The target is phosphoribosyl-ATP pyrophosphatase from a Planctomycetota bacterium. Its binding site is a mostly helical surface where charged side chains border a hydrophobic patch.

Target sequence: MRRPGEIFEELERMIVSRRGEPIDRSYTAKLLHAGANKVGGKVVEESGELAMAGVAESDDRVVSECADLLYHTLVLLACRGLPLAAVGAELERRFGTSGLEEKASRGTRATLEVPRE

Starting design, a 91-residue minibinder: GDAEIRKKIRSIRRQIRIHRQLIRADDPELHELGRAGSVVLIATAQNQIRDVLEEPDAPGAGENLRTLRRLLRIARRLLRTFERIVARDRQ

Here is the predicted structure of the unmutated complex.
């Protein structure tokens, strides 16, 4: 099996390639056409399914719901014209030299994390 | 379509069962999760109702709508229950 990073890059390419397809033939095209607000709703829905699976369901269900959430997250990025590499760059910033210092400072002051967007 | 909505109805029912388990848990963190999950479940049901109403003449639309509205009422009751439990936990 390919490494997870390679699979997510391929999934990103597949999602972007579907933008031009008819929305009655491609669920991904339908989501991209519908836009970030609709896709954001799907991300919220899948996050609830994953959270419940995580506390009460089988490993197979957790993996399945996690995949659903990650897929819709990538579609949301595509709706905004944001590449997966930008997320990678942000994570690298947090764990690079200044990212490690920034993380340590955050960890000693506040622990509540709420999505800002 | 109808198949996608019915699949989501199954998911909502499964999530309701899990939320009822969380009510019985003696764990404030699971109660907080139940409160948050109930908010999400309400939003999920509302989104599915909107999807059904976009195609009101589709086969099964009436039955799906009645089911989703019932599930929405249950999700709202779950939220109220968890809000009381969480408030009690914090006292």
């Amino acid at each position: 099996m390919r490494r997870p990073g390679e699979i997510f890059e391929e999934l990103e390419r597949m999602i972007v390639s579907r933008r031009g397809e008819p929305i009655d033939r491609s669920y991904t095209a339908k989501l991209l056409h519908a836009g970030a607000n609709k896709v954001g709703g799907k991300v919220v829905e899948e996050s609830g399914e994953l959270a419940m699976a995580g506390v009460a369901e089988s490993d197979d269900r957790v993996v399945s719901e996690c995949a659903d959430l990650l897929y819709h997250t990538l579609v949301l990025l595509a709706c905004r014209g944001l590449p997966l590499a930008a997320v990678g760059a942000e994570l690298e910033r947090r764990f690079g030299t200044s990212g490690l210092e920034e993380k340590a400072s955050r960890g000693t002051r506040a622990t509540l994390e709420v999505p800002r967007e | 379509g109808d198949a996608e909505i019915r699949k989501k109805i199954r998911s909502i029912r499964r999530q309701i069962r899990i939320h009822r388990q969380l009510i019985r848990a003696d764990d404030p963190e699971l109660h907080e999760l139940g409160r948050a999950g109930s908010v999400v479940l309400i939003a999920t049901a509302q989104n599915q109702i909107r999807d059904v109403l976009e195609e009101p003449d589709a086969p099964g639309a009436g039955e799906n709508l009645r089911t989703l509205r019932r599930l929405l009422r249950i999700a709202r009751r779950l939220l109220r229950t968890f809000e009381r439990i969480v408030a009690r936990d914090r006292q």

Every verdict on binding comes from a predicted interface, so structures and outcomes alike are computed, not measured.

At the start, the binder's helix 1 reaches from target E45, E46 and E49 across M52 to E57, while helix 2 meets target K38, K42, V44, E45, M52 and V55. Each mutant is made from and compared with the parent, the best design so far. Substitutions always refer to the binder.

Q: Relative to the parent, would L22I+V40A+T44F be expected to raise or lower binding?

A: Lower it, most likely. In helix 1, I22 keeps target M52 and adds V55. In helix 2, F44 reaches target E49 as well as E45, but A40 only grazes target V44, where valine packed. Lost packing and a ring beside acidic groups are both plausible costs.

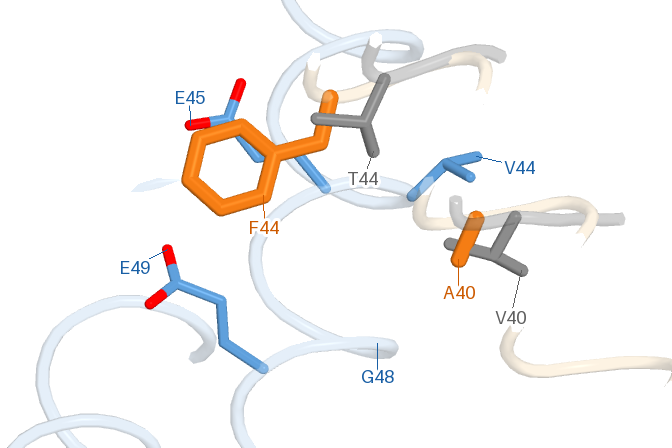
V40A and T44F beside target V44, E45, G48 and E49, with old side chains gray, new ones orange and target residues blue. Each close-up shows one of several predicted models, with close polar atoms joined by dashes; a bond that most other predictions lack is treated as absent in the text.

Q: Does I18V+L22I+L30I compromise binding relative to the parent?

A: Yes, it is predicted to. Binder V18 and I22 both pick up target V55, but position 18 loses target E57, and binder positions 30 and 33 lose V55. Even conservative hydrophobic exchanges appear to disturb the fit.

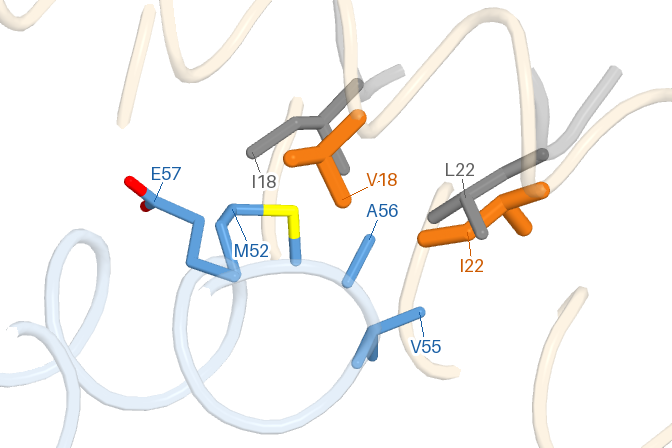
I18V and L22I with target M52, V55, A56 and E57.

Q: Is the Q15L+L22E+L33Q mutant worth pursuing for binding?

A: No, it is predicted to bind far worse. All three original side chains rest against target M52. The mutant cannot be placed reliably, so its contacts are unknown, but polar replacements for two leucines probably suit that methionine poorly.

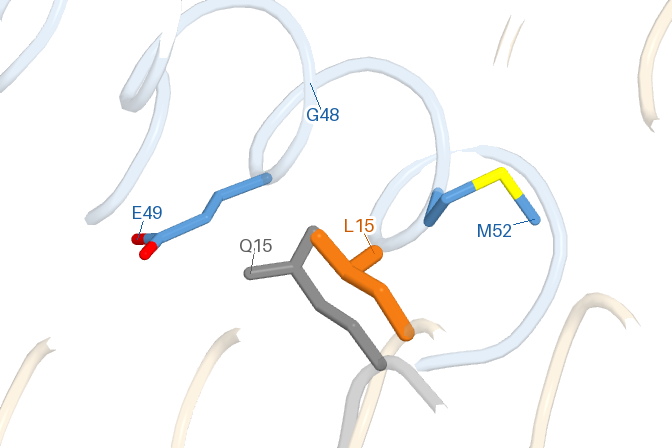
Q15L with target G48, E49 and M52.

Q: Is S11G+Q15F+Q48H likely to gain or lose affinity for the target?

A: Likely to lose a great deal. In the parent, S11 hydrogen-bonds to target E49, Q15 lies against target E49 and M52, and Q48 skims target K42 and E45. No dependable complex emerges for the mutant, though removing polar partners of E49 may contribute.

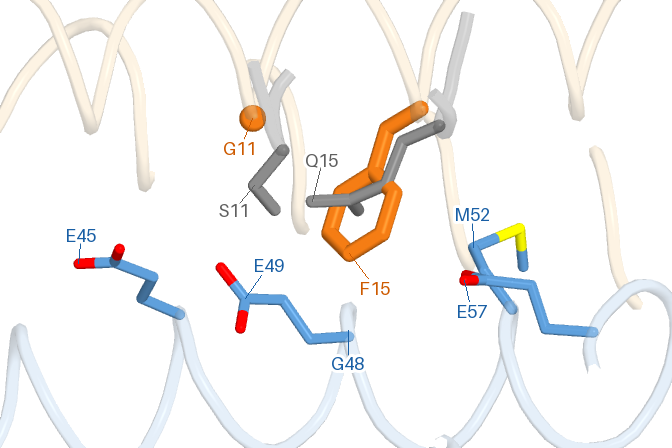
Q15F and S11G near target E45, E49 and M52.

Q: Does the K8L+I18V mutant retain less affinity than the parent?

A: Yes, it is expected to retain less. In helix 1, K8 forms salt bridges with target E45, E46 and E49, whereas uncharged L8 merely leans on E45. Binder V18 loses target E57, and binder D51 loses its bridge to target K42. Weaker charge pairing is a likely contributor.

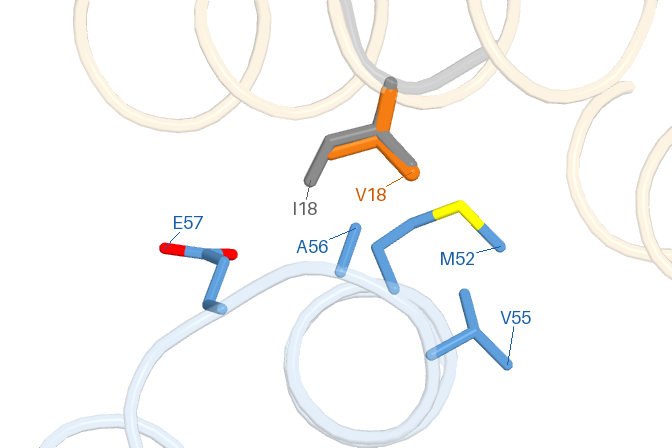
I18V beside target M52, A56 and E57.

Q: Is A43V+R50G+A58S harmful or helpful to the complex?

A: Neither; it is predicted to be roughly neutral, and the parent stays. Binder positions 43 and 50 in helix 2 and 58 in a loop make no lasting target contact before or after, which probably explains the indifference.

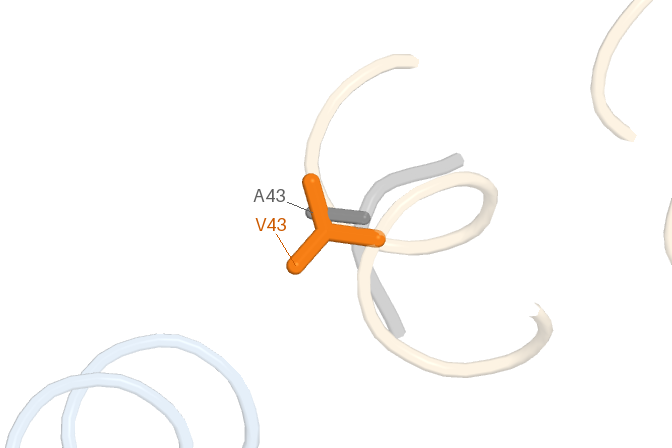
A43V, with no target residue near enough to draw.

Q: Would H19Y+T44Y be expected to raise or lower binding?

A: Lower it sharply, most likely. Binder H19 in helix 1 sits against target M52, and T44 in helix 2 against target E45. The mutant has no trustworthy docked arrangement, so crowding by the larger tyrosines is only a guess.

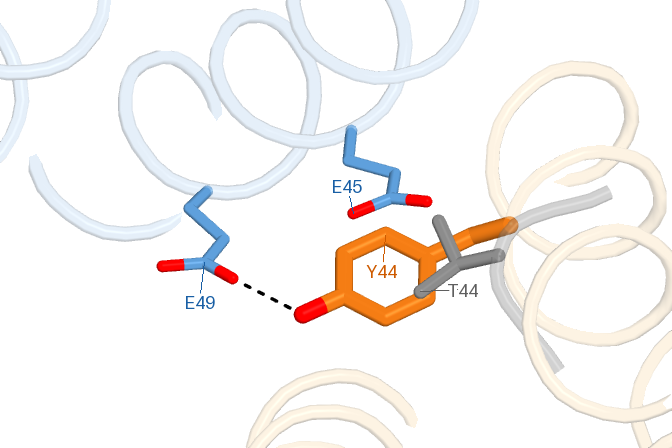
T44Y with target E45 and E49.

Q: Does R14D+L33M+Q48N compromise binding?

A: Yes, modelled binding weakens. Binder M33 keeps leucine's contacts with target M52 and V55, and N48 only brushes target E45. The clearest change is in helix 1, where D14 gives up arginine's packing and salt bridge with target E57, making charge reversal the leading suspect.

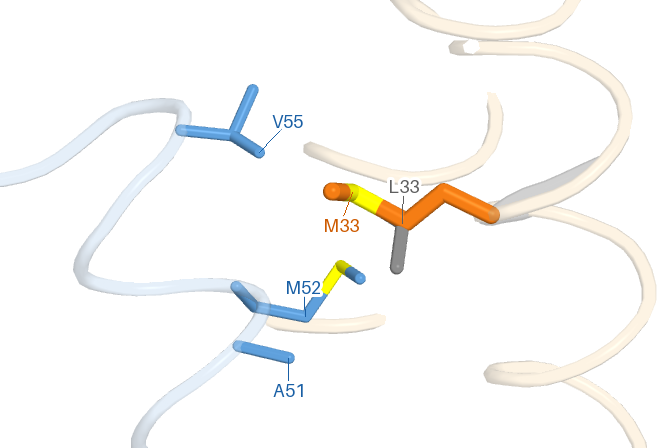
L33M beside target A51, M52 and V55.

Q: Is the A43L+Q48N+V52A mutant worth pursuing for binding?

A: Yes, it is predicted to bind better, and it becomes the parent. In helix 2, the shorter amide of N48 turns a glancing contact into a hydrogen bond with target E45. Binder L43 and A52 make no stable target contact, while binder E4 gains packing against target Y27. The hydrogen bond may help, but Q48N did not form it in the previous mutant and cannot take sole credit.

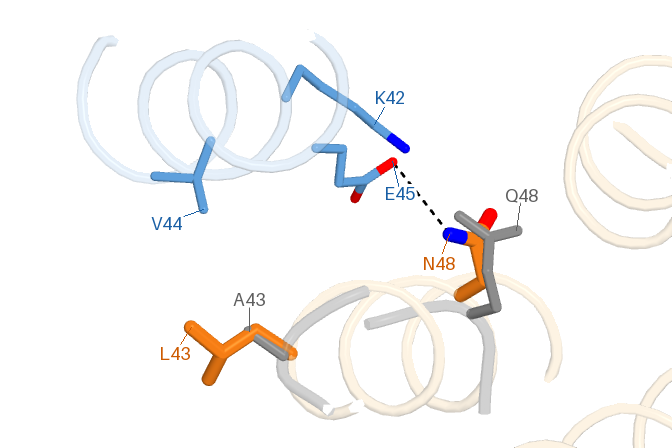
Q48N and A43L with target K42, V44 and E45.

Q: Is R14K+Q21Y likely to gain or lose affinity?

A: Likely to lose it. Binder K14 keeps the packing and salt bridge with target E57 and, like arginine, sits near the positive target R61. Binder Y21 loses only a faint touch on target A56. These contacts do not readily explain the decline.

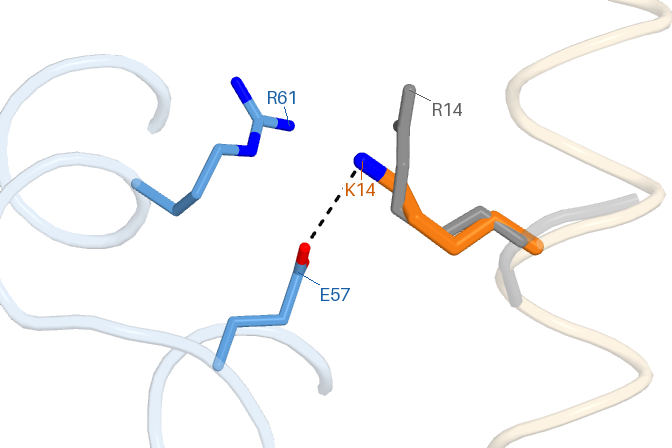
R14K with target E57 and R61.

Q: Does the G1W+L30R mutant retain less affinity than the parent?

A: No, its predicted affinity is about the same, and it is not carried forward. At the binder's tip, W1 spreads over target Y27, K30, L31 and K38, where glycine hardly reached K30. Binder R30 trades packing on target V55 for a hydrogen bond to its backbone. Added contact need not improve a design.

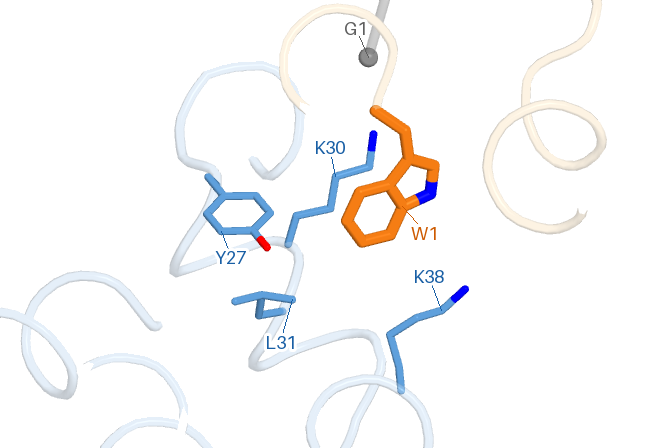
G1W with target Y27, K30, L31 and K38.

Q: Is L30I+L33R harmful or helpful to the complex?

A: Very harmful, by prediction. In helix 2, L30 rests on target V55 and L33 on target M52 and V55, and neither replacement holds a contact. A charged arginine is probably a poor cover for this hydrophobic patch.

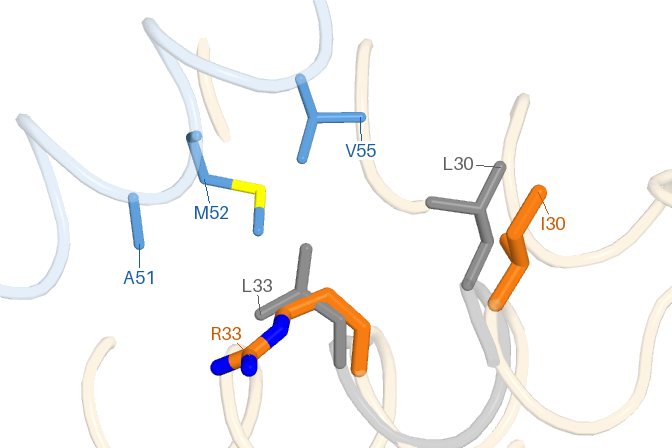
L33R and L30I near target A51, M52 and V55.

Q: Relative to the parent, would Q15R+L33A be expected to raise or lower binding?

A: Lower it greatly, most likely. Binder R15 keeps target E49 but shifts from M52 to G48, while the small A33 loses target V55 and scarcely reaches M52. Binder R14, I18 and L30 also lose packing, which suggests the whole cluster around target M52 loosens.

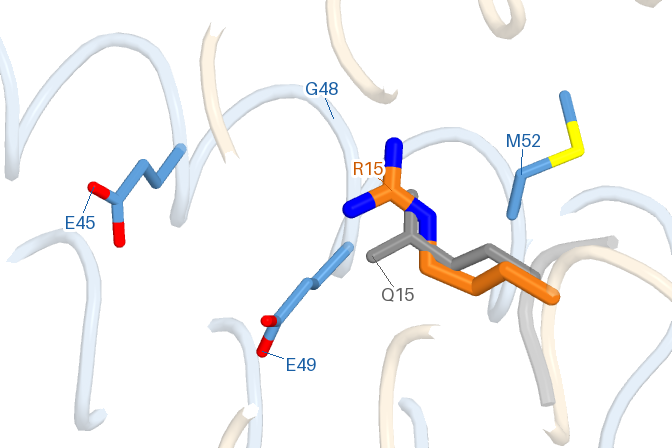
Q15R with target E45, G48, E49 and M52.

Q: Does K8N+R14F+L30I compromise binding?

A: Yes, severely in the prediction. Binder N8 loses the salt bridges to target E45, E46 and E49, F14 touches target E57 without pairing with its charge, and I30 leaves target V55. Binder N47 also loses its hydrogen bond to target E45. Binder E4 swaps target Y27 for a bridge to K42, apparently too little compensation.

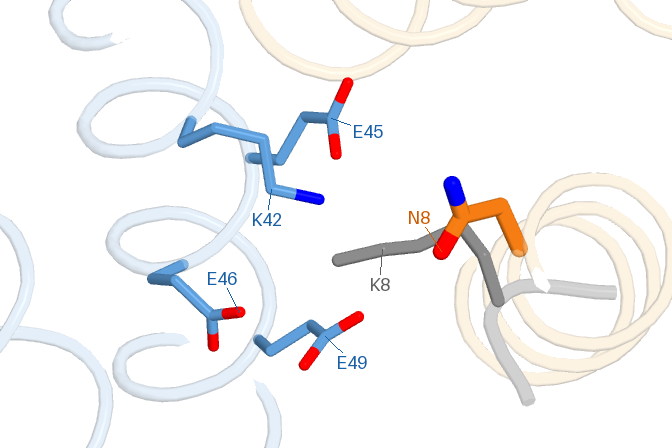
K8N with target K42, E45, E46 and E49.

Q: Is the L43Q+N47S mutant worth pursuing for binding?

A: No, it is expected to bind worse. Binder S47 still hydrogen-bonds to target E45, and Q43 just grazes target V44. The cost may be indirect, since binder L30 loses target V55 and binder E54 loses a salt bridge with target K38.

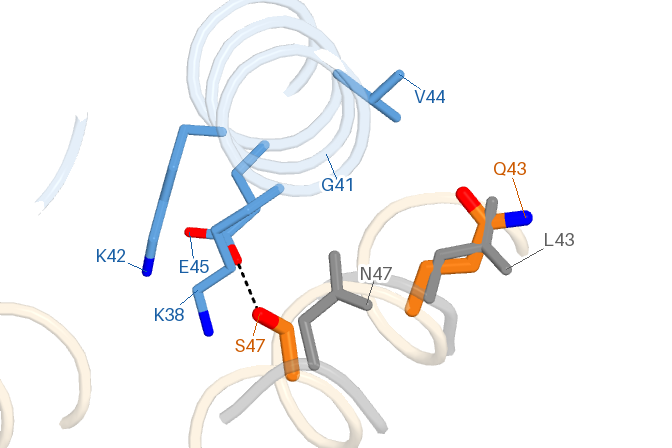
N47S and L43Q near target K38, V44 and E45.

Q: Is E4P+R14S+L43M likely to gain or lose affinity?

A: Likely to lose it. Binder M43 gains packing against target V44, but P4 leaves target Y27 and S14 cannot form the salt bridge with target E57. Those losses seem to outweigh the gain, and proline may also unsettle helix 1.

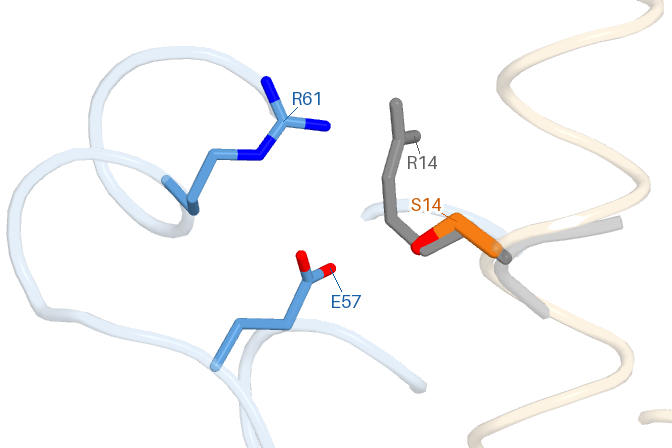
R14S with target E57 and R61.

Q: Does the L30V+L43F mutant retain less affinity than the parent?

A: No, it is predicted to hold more, and it becomes the parent. Where L43 had no lasting contact, binder F43 lies against target G41 and V44. Glycine has no side chain and plausibly leaves room for the ring. Binder V30 loses target V55, so F43 is the likelier source of the gain, although neither substitution is tested alone.

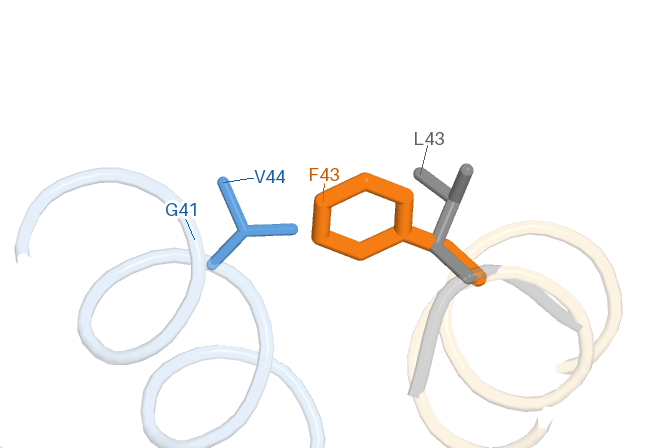
L43F with target G41 and V44.

Q: Is I18V+H19N harmful or helpful to the complex?

A: It is predicted to be very harmful. In helix 1, V18 keeps target M52 and A56 but loses E57, and N19 barely reaches target M52, where histidine packed. Shortening both neighbours probably leaves the patch poorly covered.

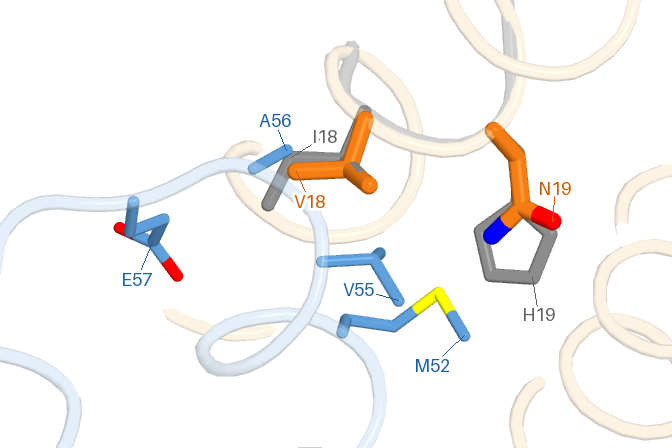
I18V and H19N with target M52, V55, A56 and E57.

Q: Would S11K+Q21N+G37D be expected to raise or lower binding?

A: Lower it, most likely. Binder K11 replaces a hydrogen bond to target E49 with salt bridges to E46, E49, E65 and D68, while N21 loses a light touch on target A56. In helix 2, D37 presses against target M52, which glycine only skimmed. A carboxylate on that hydrophobic side chain may cost more than the bridges return.

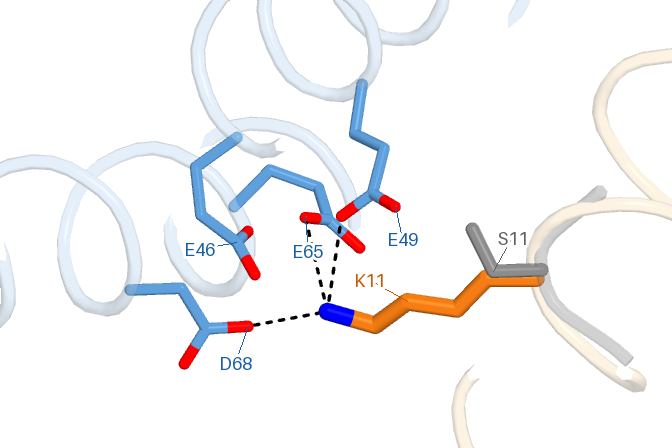
S11K with target E46, E49, E65 and D68.

The best design overall carries L30V+A43F+Q48N+V52A relative to the start. It is predicted to bind far better than the starting design, and its interface is modelled with confidence.

Final sequence: GDAEIRKKIRSIRRQIRIHRQLIRADDPEVHELGRAGSVVLIFTAQNNIRDALEEPDAPGAGENLRTLRRLLRIARRLLRTFERIVARDRQ

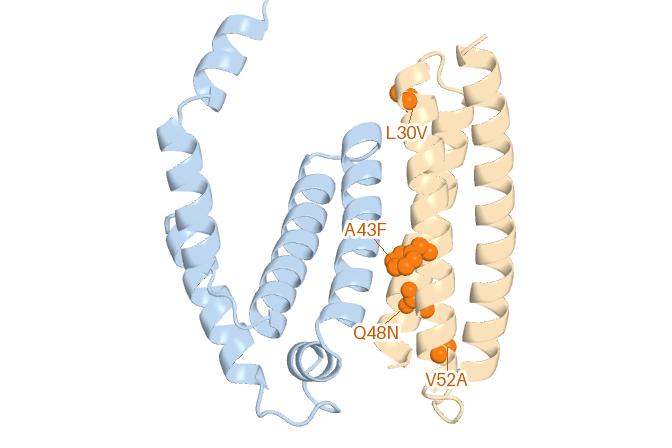
The whole final complex, with the target pale blue, the binder pale orange and side chains that differ from the start as orange spheres.

The predictions favor a binder that closely covers target M52, V55 and A56, using hydrophobic I18, L22 and L33 together with Q15 and H19. Further along helix 2, they favor V40 against target V44 and an aromatic ring at position 43 over target G41 and V44.

Around this packing, they favor matched charges: binder K8 against target E45, E46 and E49, arginine at binder position 14 against target E57, and acidic binder D51, E54 and E55 facing the target lysines K30, K38 and K42. Compact polar side chains supply hydrogen bonds, from binder S11 to target E49 and from binder N47 and N48 to target E45.

Because the substitutions come in groups, preferences at single positions remain inferences. With that caution, the predictions argue against removing the positive charge at binder position 8 or 14, shrinking or charging the side chains around target M52, and placing large rings at binder position 44.